Q: The target is a bacterial RelE/StbE family toxin: MDKVTKALKALNEYERKVAKLILEKIIRKDFSNLDIKKLKSREDIFRIRKGKIRIIYRIDKKGEVFILTIERRSDKTYKGL
The starting binder is a nanobody, numbered sequentially: QVQLVQSGGGLVQAGGSLRLSCAASVRIPDYFYMGWYRQAPGKQRELVADILPLPYPKYADSGKGRFTISRDNAKNTVYLQMNRLKPEDTAVYYCHARSLTRGSKEAWGQGTQVTVSS

Computed backbone of the complex, before any changes:
């Protein structure tokens, strides 16, 4: 099972639908209306946030998108403990 | 390594139909990009249709309403049904598959000639 499939299965149904729509957009090189930021450590790696979902992707020299991680943000307990 | 074998091209009169097939040598992972491209003589290769694991295919304007991309996971095969063919659809058609996570996992079919006579 590839890592994208595994990561999507870890999301709830609503979050999975949202993540899939975002993936579809960026794979087809449509970056409109997305909360995108470049990661400081790499010039070719970007992060998308949508609600509790975080998607990290890379763009190669040909402009092709590769999905690095899909994760559900959770508040760390250190903040409240 | 994924290898893609194409079939189903040929010569057809305008208004006719063809169904292109692209069979993979191994099971294609669920989250793989699959697409059909074409290249006419003297032109750049262009996207015709693509499909993601979700049932939301996308079509280029040139084939919209006439072409349908579909995927049969049991047969490891992607199809392009082409209806109401026009002479301007004449080209070599290529299927394409690539990993959404690894840049080195990419494959192209060998190409199949589609010729539409007036």
């Amino acid at each position: 099972m590839d890592k994208v499939t595994k990561a999507l299965k870890a999301l709830n149904e609503y979050e999975r639908k949202v993540a899939k729509l975002i993936l579809e957009k960026i794979i087809r090189k449509d970056f409109s209306n997305l909360d995108i930021k470049k990661l400081k450590s790499r010039e070719d790696i970007f992060r998308i946030r949508k609600g509790k979902i975080r998607i990290i992707y890379r763009i190669d020299k040909k402009g092709e998108v590769f999905i690095l991680t899909i994760e559900r943000r959770s508040d760390k307990t250190y903040k409240g403990l | 390594q994924v290898q893609l074998v194409q079939s189903g091209g040929g010569l057809v009169q305008a208004g006719g139909s063809l169904r292109l097939s692209c069979a993979a040598s191994v099971r294609i992972p669920d989250y793989f990009y699959m697409g059909w491209y074409r290249q006419a003589p003297g032109k750049q290769r262009e996207l015709v249709a693509d499909i993601l694991p979700l049932p939301y295919p996308k079509y280029a304007d040139s084939g919209k309403g006439r072409f349908t991309i579909s995927r049969d996971n049991a047969k490891n095969t992607v199809y392009l049904q082409m209806n109401r063919l026009k002479p301007e659809d004449t080209a070599v058609y290529y299927c394409h598959a690539r990993s959404l996570t690894r840049g080195s996992k990419e494959a192209w079919g060998q190409g199949t000639q589609v010729t539409v006579s007036s």
Where do they meet?

A: The binder's CDR1 and CDR2 face the target's helices, from Val4 to Arg28, with binder Asp50 forming a salt bridge to target Arg28. CDR3 reaches the strand carrying target Glu64 to Ile67. All structures and outcomes here are computed, not measured.

Q: Is the E106H mutant predicted to be the better binder?

A: No, predicted worse. Binder Glu106, in CDR3, has no steady target contact, yet with histidine there is no reliable placement. The contacts don't explain why.

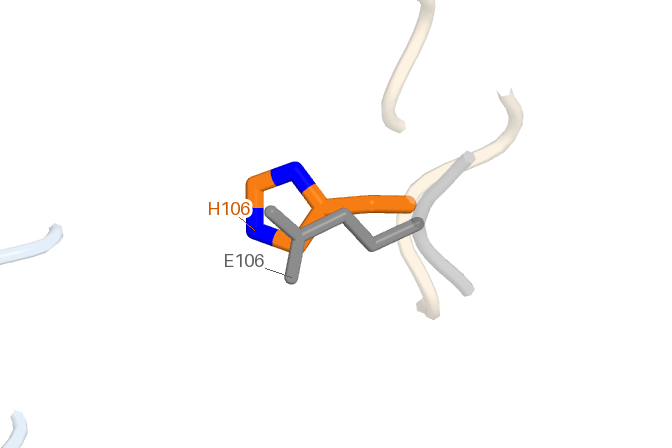
E106H, with the old side chain gray and the new orange; target residues, blue in close-ups, are too distant to appear. Dashes in these pictures mark polar contacts in a single prediction; some don't hold up in repeat predictions, and the text doesn't count them.

Q: Which is predicted to bind more tightly, the L100I and R102Y mutant or the best design so far?

A: The best design so far. In CDR3, Leu100 rests on target Ile27 and shares a backbone hydrogen bond with target Ile67, while Arg102 grazes target Phe66. The mutant's position is uncertain, and either substitution could be responsible.

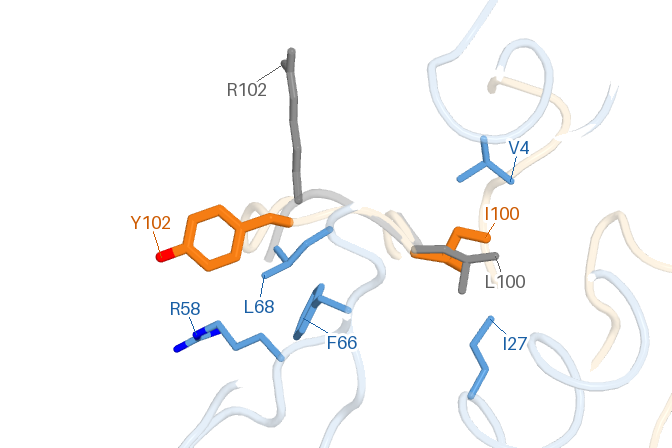
L100I and R102Y near target Val4, Ile27 and Phe66.

Q: What is the expected affinity change for L52R with L100N?

A: A large decrease, with no dependable binding arrangement. Leu52, in CDR2, lies against target Glu24, Ile27 and Arg28, so both replaced leucines touch Ile27. Polar replacements may suit that greasy spot poorly.

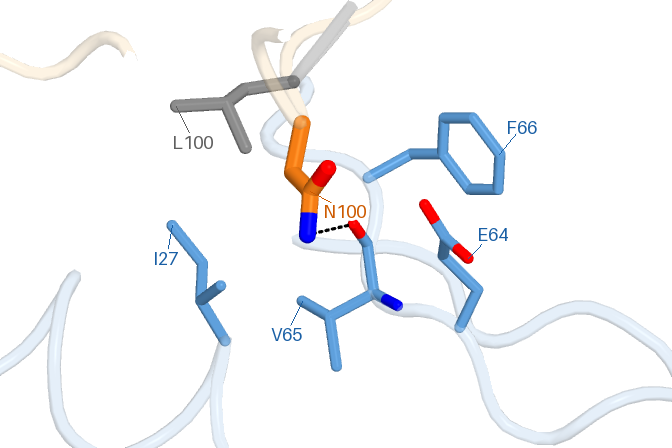
L100N near target Ile27, Val65 and Phe66.

Q: How do Y56S and L100I affect the predicted favourability of binding?

A: It goes up, making this the best design so far. In CDR2, Ser56 only brushes target Glu24 and Arg28, which tyrosine engaged, but binder Pro55 now meets Glu24. Ile100 keeps leucine's contacts and adds packing against target Val4 and Ile67. Its branched shape may fit this hydrophobic patch better, though the credit cannot be divided.

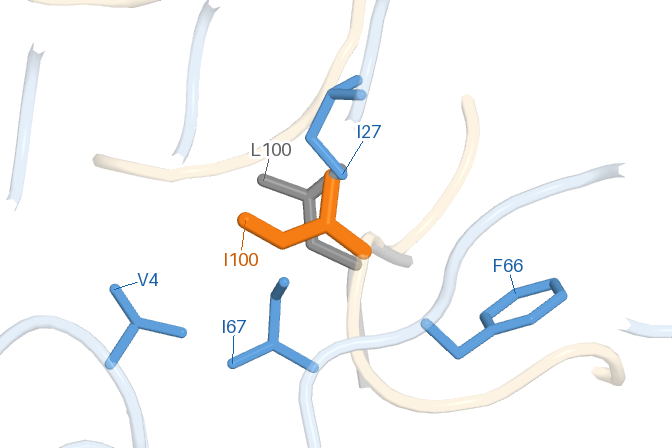
L100I among target Val4, Ile27, Phe66 and Ile67.

Q: Is T101G predicted to help, hinder or neither?

A: It hinders greatly. Thr101, in CDR3, leans on target Ile67, and the mutant cannot be placed with confidence. Glycine removes the side chain and may make the loop too flexible.

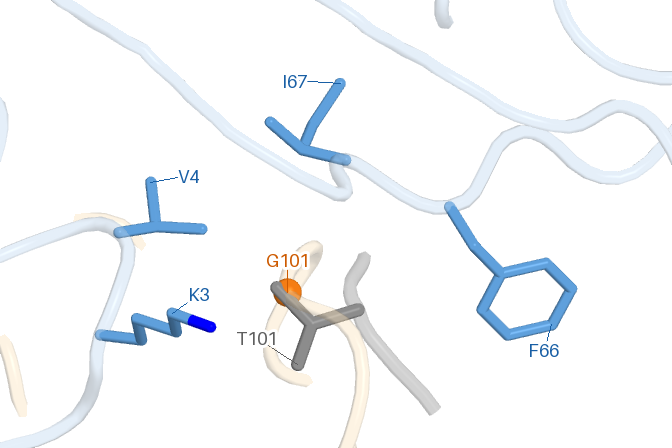
T101G near target Lys3, Val4 and Ile67.

Q: Would you expect P29R with D30N to loosen the binder's hold?

A: No, the predicted hold is about the same, and neither is kept. In CDR1, Arg29 loses proline's contact with target Asp2, and Asn30 loses a backbone hydrogen bond to it. Gains elsewhere, including a hydrogen bond from binder Ser56 to target Glu24, may compensate.

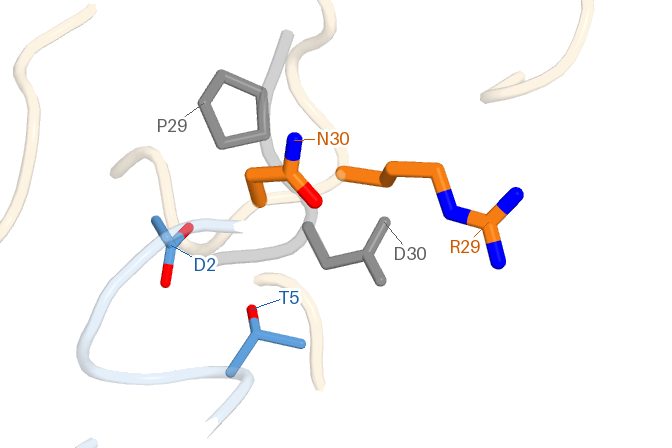
P29R and D30N near target Asp2 and Thr5.

Q: Is the P57I and G103L mutant predicted to bind better?

A: No, far worse, and its placement is unreliable. Pro57 in CDR2 only skims target Arg28, as Gly103 in CDR3 does target Arg58 and Phe66. Proline and glycine may matter more for loop shape than for contact.

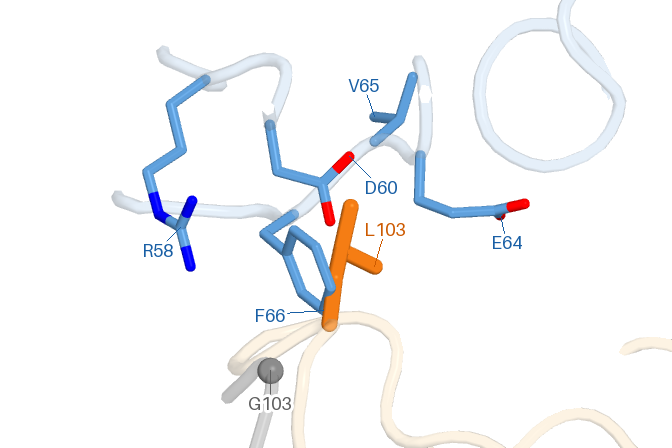
G103L, overlaid on the earlier design's pose, near target Arg58 and Phe66.

Q: Which should bind more tightly in the predictions, the L54F and K58R mutant or the best design so far?

A: The mutant, which takes over. In CDR2, Phe54 keeps leucine's contact with target Lys20 and also reaches target Leu23, plausibly through its larger nonpolar surface. Binder Arg58 lies against target Arg28 as lysine did, despite their like charges. Neither substitution is tested alone.

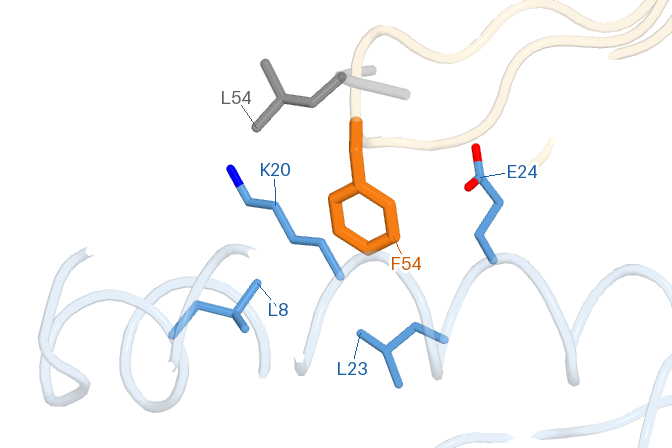
L54F beside target Lys20, Leu23 and Glu24.

Q: What affinity change is expected from R98Q?

A: A large decrease. Arg98, in CDR3, forms a salt bridge with target Glu64 and a hydrogen bond to the backbone of target Val65. Glutamine is shorter and neutral, which probably explains why the mutant finds no convincing position.

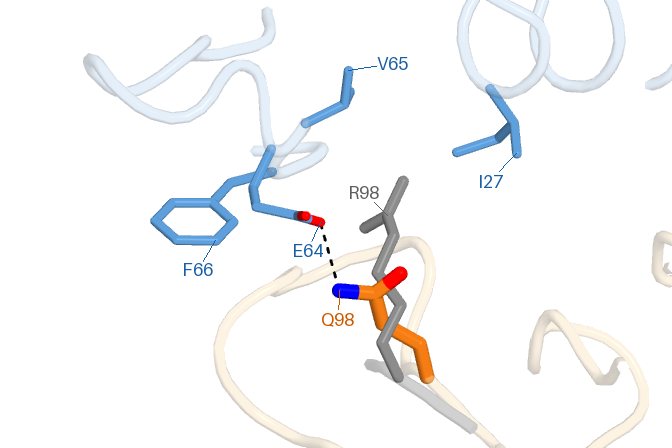
R98Q near target Glu64, Val65 and Phe66.

Q: What do R102Y and G103N do to the computed favourability of binding?

A: It goes down. Tyr102 grazes target Phe66, just as arginine did, and Asn103 gains a hydrogen bond to target Arg58. An added bond evidently need not mean a better design.

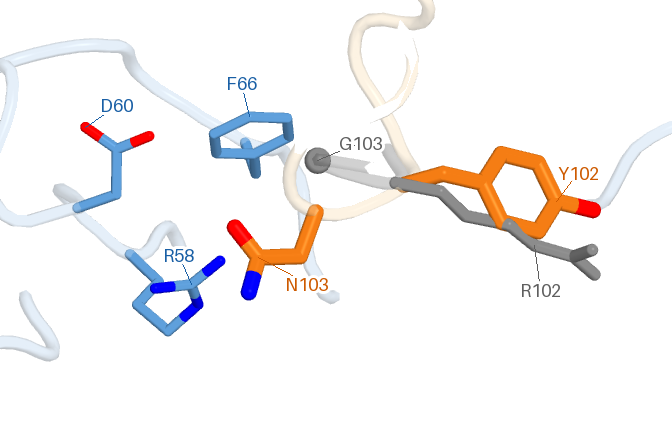
R102Y and G103N near target Arg58, Asp60 and Phe66.

Q: What is the predicted verdict on Y33L?

A: A help, and it is carried forward. Position 33, in CDR1, only brushes target Ile27 with either residue. Binder Phe54 and Ser56 now rest against target Glu24, while binder Leu52 leaves Ile27. The smaller side chain may let CDR2 settle differently.

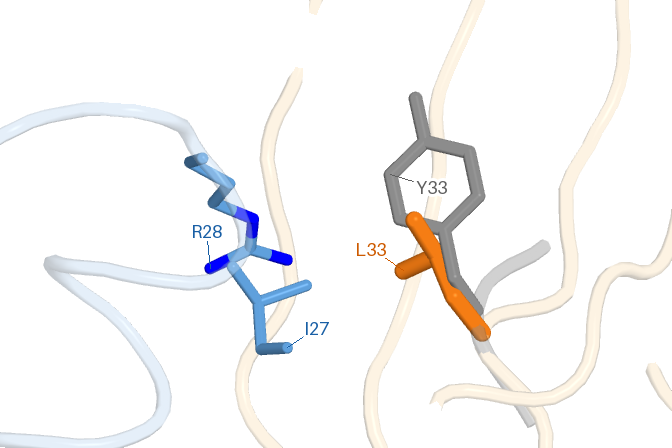
Y33L near target Ile27 and Arg28.

Q: Would you expect T101G with R102Y to loosen the hold?

A: Yes, it is predicted to loosen. Gly101 gives up threonine's current contact, target Lys3. Tyr102 gains a backbone hydrogen bond with target Ile67 and touches target Leu68, but binder Arg98 shifts its packing from target Glu64 to Phe66. CDR3 seems to rearrange unprofitably.

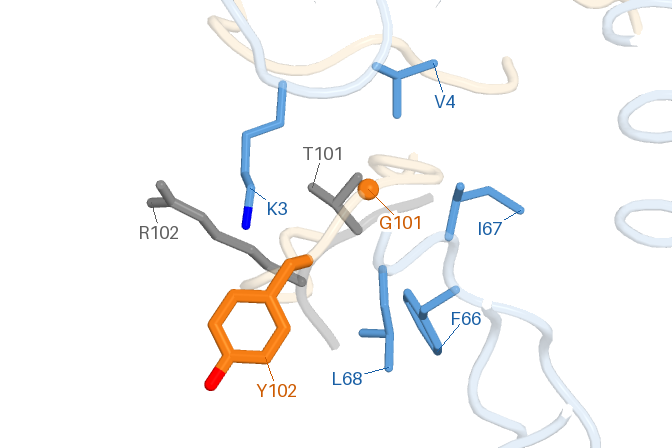
T101G and R102Y near target Lys3, Phe66, Ile67 and Leu68.

Q: Is the F54N and I100Y mutant predicted to be better?

A: No, far worse. Asn54 loses phenylalanine's contacts with target Lys20, Leu23 and Glu24, whereas Tyr100 retains those with target Ile27 and Ile67. That suggests the missing ring at 54 matters, though tyrosine's bulk could also cost something.

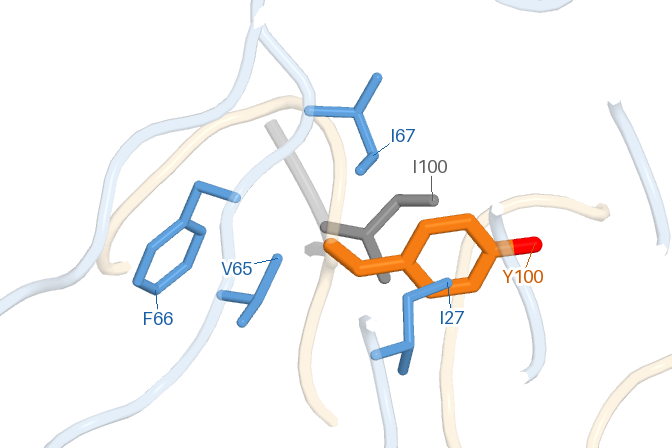
I100Y near target Ile27, Phe66 and Ile67.

Q: Between R102Y alone and the best design so far, which has the tighter predicted binding?

A: The best design so far. Either side chain merely skims target Phe66, while binder Thr101 moves from target Lys3 to Val4. These contacts explain little, but tyrosine may have contributed to the earlier losses that included it.

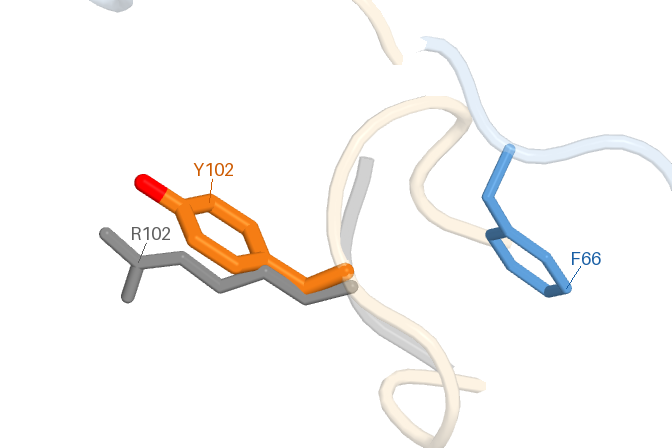
R102Y beside target Phe66.

Q: What is the expected affinity change for P29F with R98S?

A: A large decrease. Phe29 loses proline's contact with target Asp2, and Ser98 loses arginine's bonds to target Glu64 and Val65. Given R98Q, the missing arginine is the likelier cause.

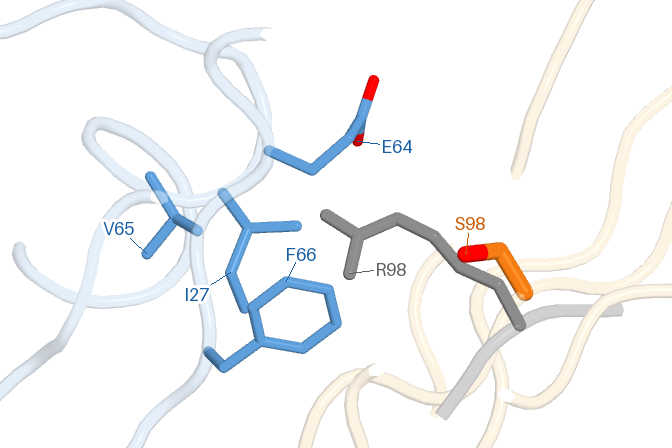
R98S near target Glu64, Val65 and Phe66.

Q: How is predicted binding affected by R98Q with T101G?

A: It becomes far less favourable, with no trustworthy placement. The side chains that meet target Glu64 and Lys3 are both replaced, and each substitution has already fared badly alone.

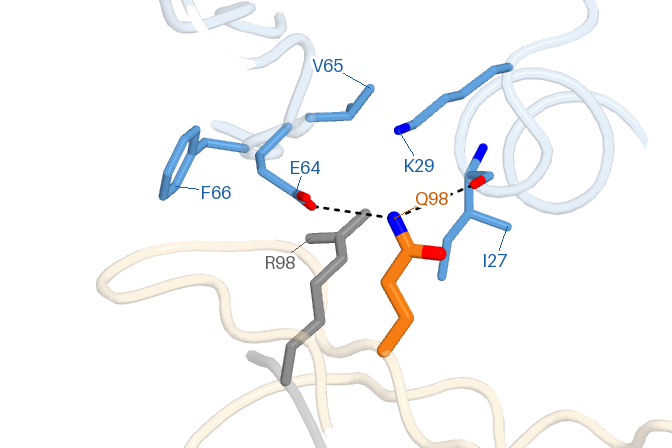
R98Q near target Ile27, Glu64 and Val65.

Q: Is R98Q alone, now alongside Leu33, a predicted help or hindrance?

A: A large hindrance again, and the position is again uncertain. Leu33 apparently cannot make up for losing the salt bridge to target Glu64.

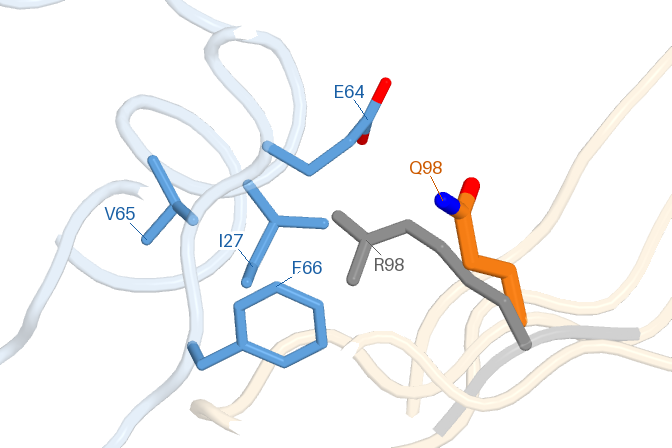
R98Q, overlaid on the earlier design's pose, near target Glu64 and Val65.

Q: Would you expect Y31R with I100T to loosen the hold?

A: Yes, the predicted hold is much looser. In CDR1, Tyr31 covers target Asp2, Val4 and Thr5; arginine reaches only Asp2, albeit with a backbone hydrogen bond. Thr100 keeps the contacts with target Ile27 and Ile67 but is smaller and more polar. Both may sacrifice nonpolar packing.

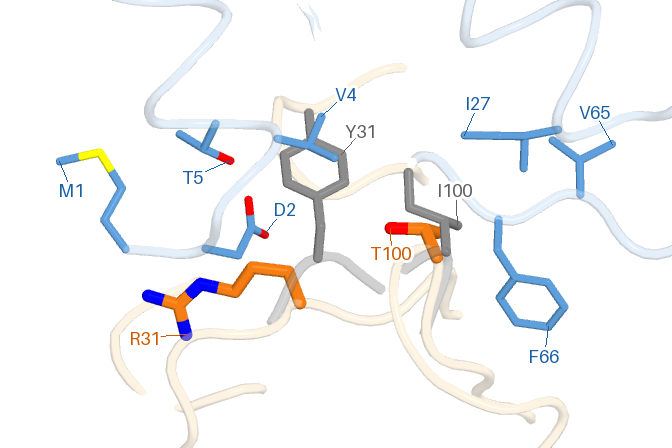
Y31R and I100T near target Asp2, Val4, Thr5 and Ile27.

Q: Which design is best overall?

A: The one carrying Y33L, L54F, Y56S, K58R and L100I. It is predicted to bind far better than the start, with moderate confidence in its interface. Its sequence is: QVQLVQSGGGLVQAGGSLRLSCAASVRIPDYFLMGWYRQAPGKQRELVADILPFPSPRYADSGKGRFTISRDNAKNTVYLQMNRLKPEDTAVYYCHARSITRGSKEAWGQGTQVTVSS

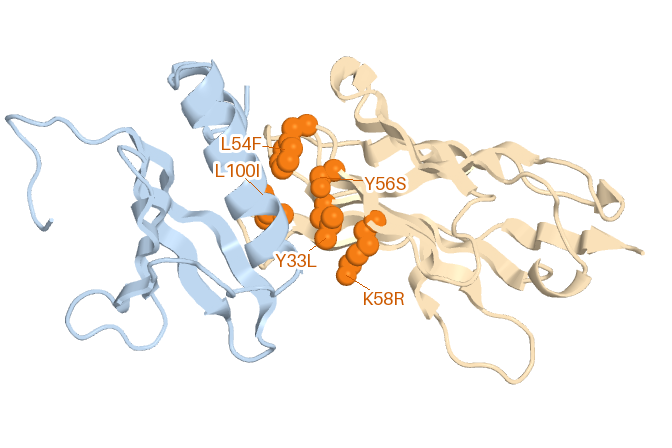
The final complex, with the target pale blue, the binder pale orange and the changed side chains as orange spheres.

Q: What does this target want from a binder?

A: The predictions most clearly favor a long, positive side chain at binder position 98, with arginine meeting target Glu64 and the Val65 backbone. Beside it, they favor hydrophobic Ile100 against target Ile27, its backbone paired with target Ile67, followed by Thr101.

Along the helices, the favored design has aromatic Tyr31 over target Val4 and Thr5, aromatic Phe54 over target Lys20 and Leu23, and leucines at 33 and 52. Its Ser56 hydrogen-bonds to target Glu24 and Arg28, and its acidic Asp50 pairs with that arginine. Several of these preferences rest on paired substitutions, and Asp50 is never varied.

The predictions argue against glutamine or serine at 98, glycine at 101, tyrosine at 102 and histidine at 106. More tentatively, they disfavor polar replacements at 31, 52, 54 and 100, and replacing Pro57 or Gly103.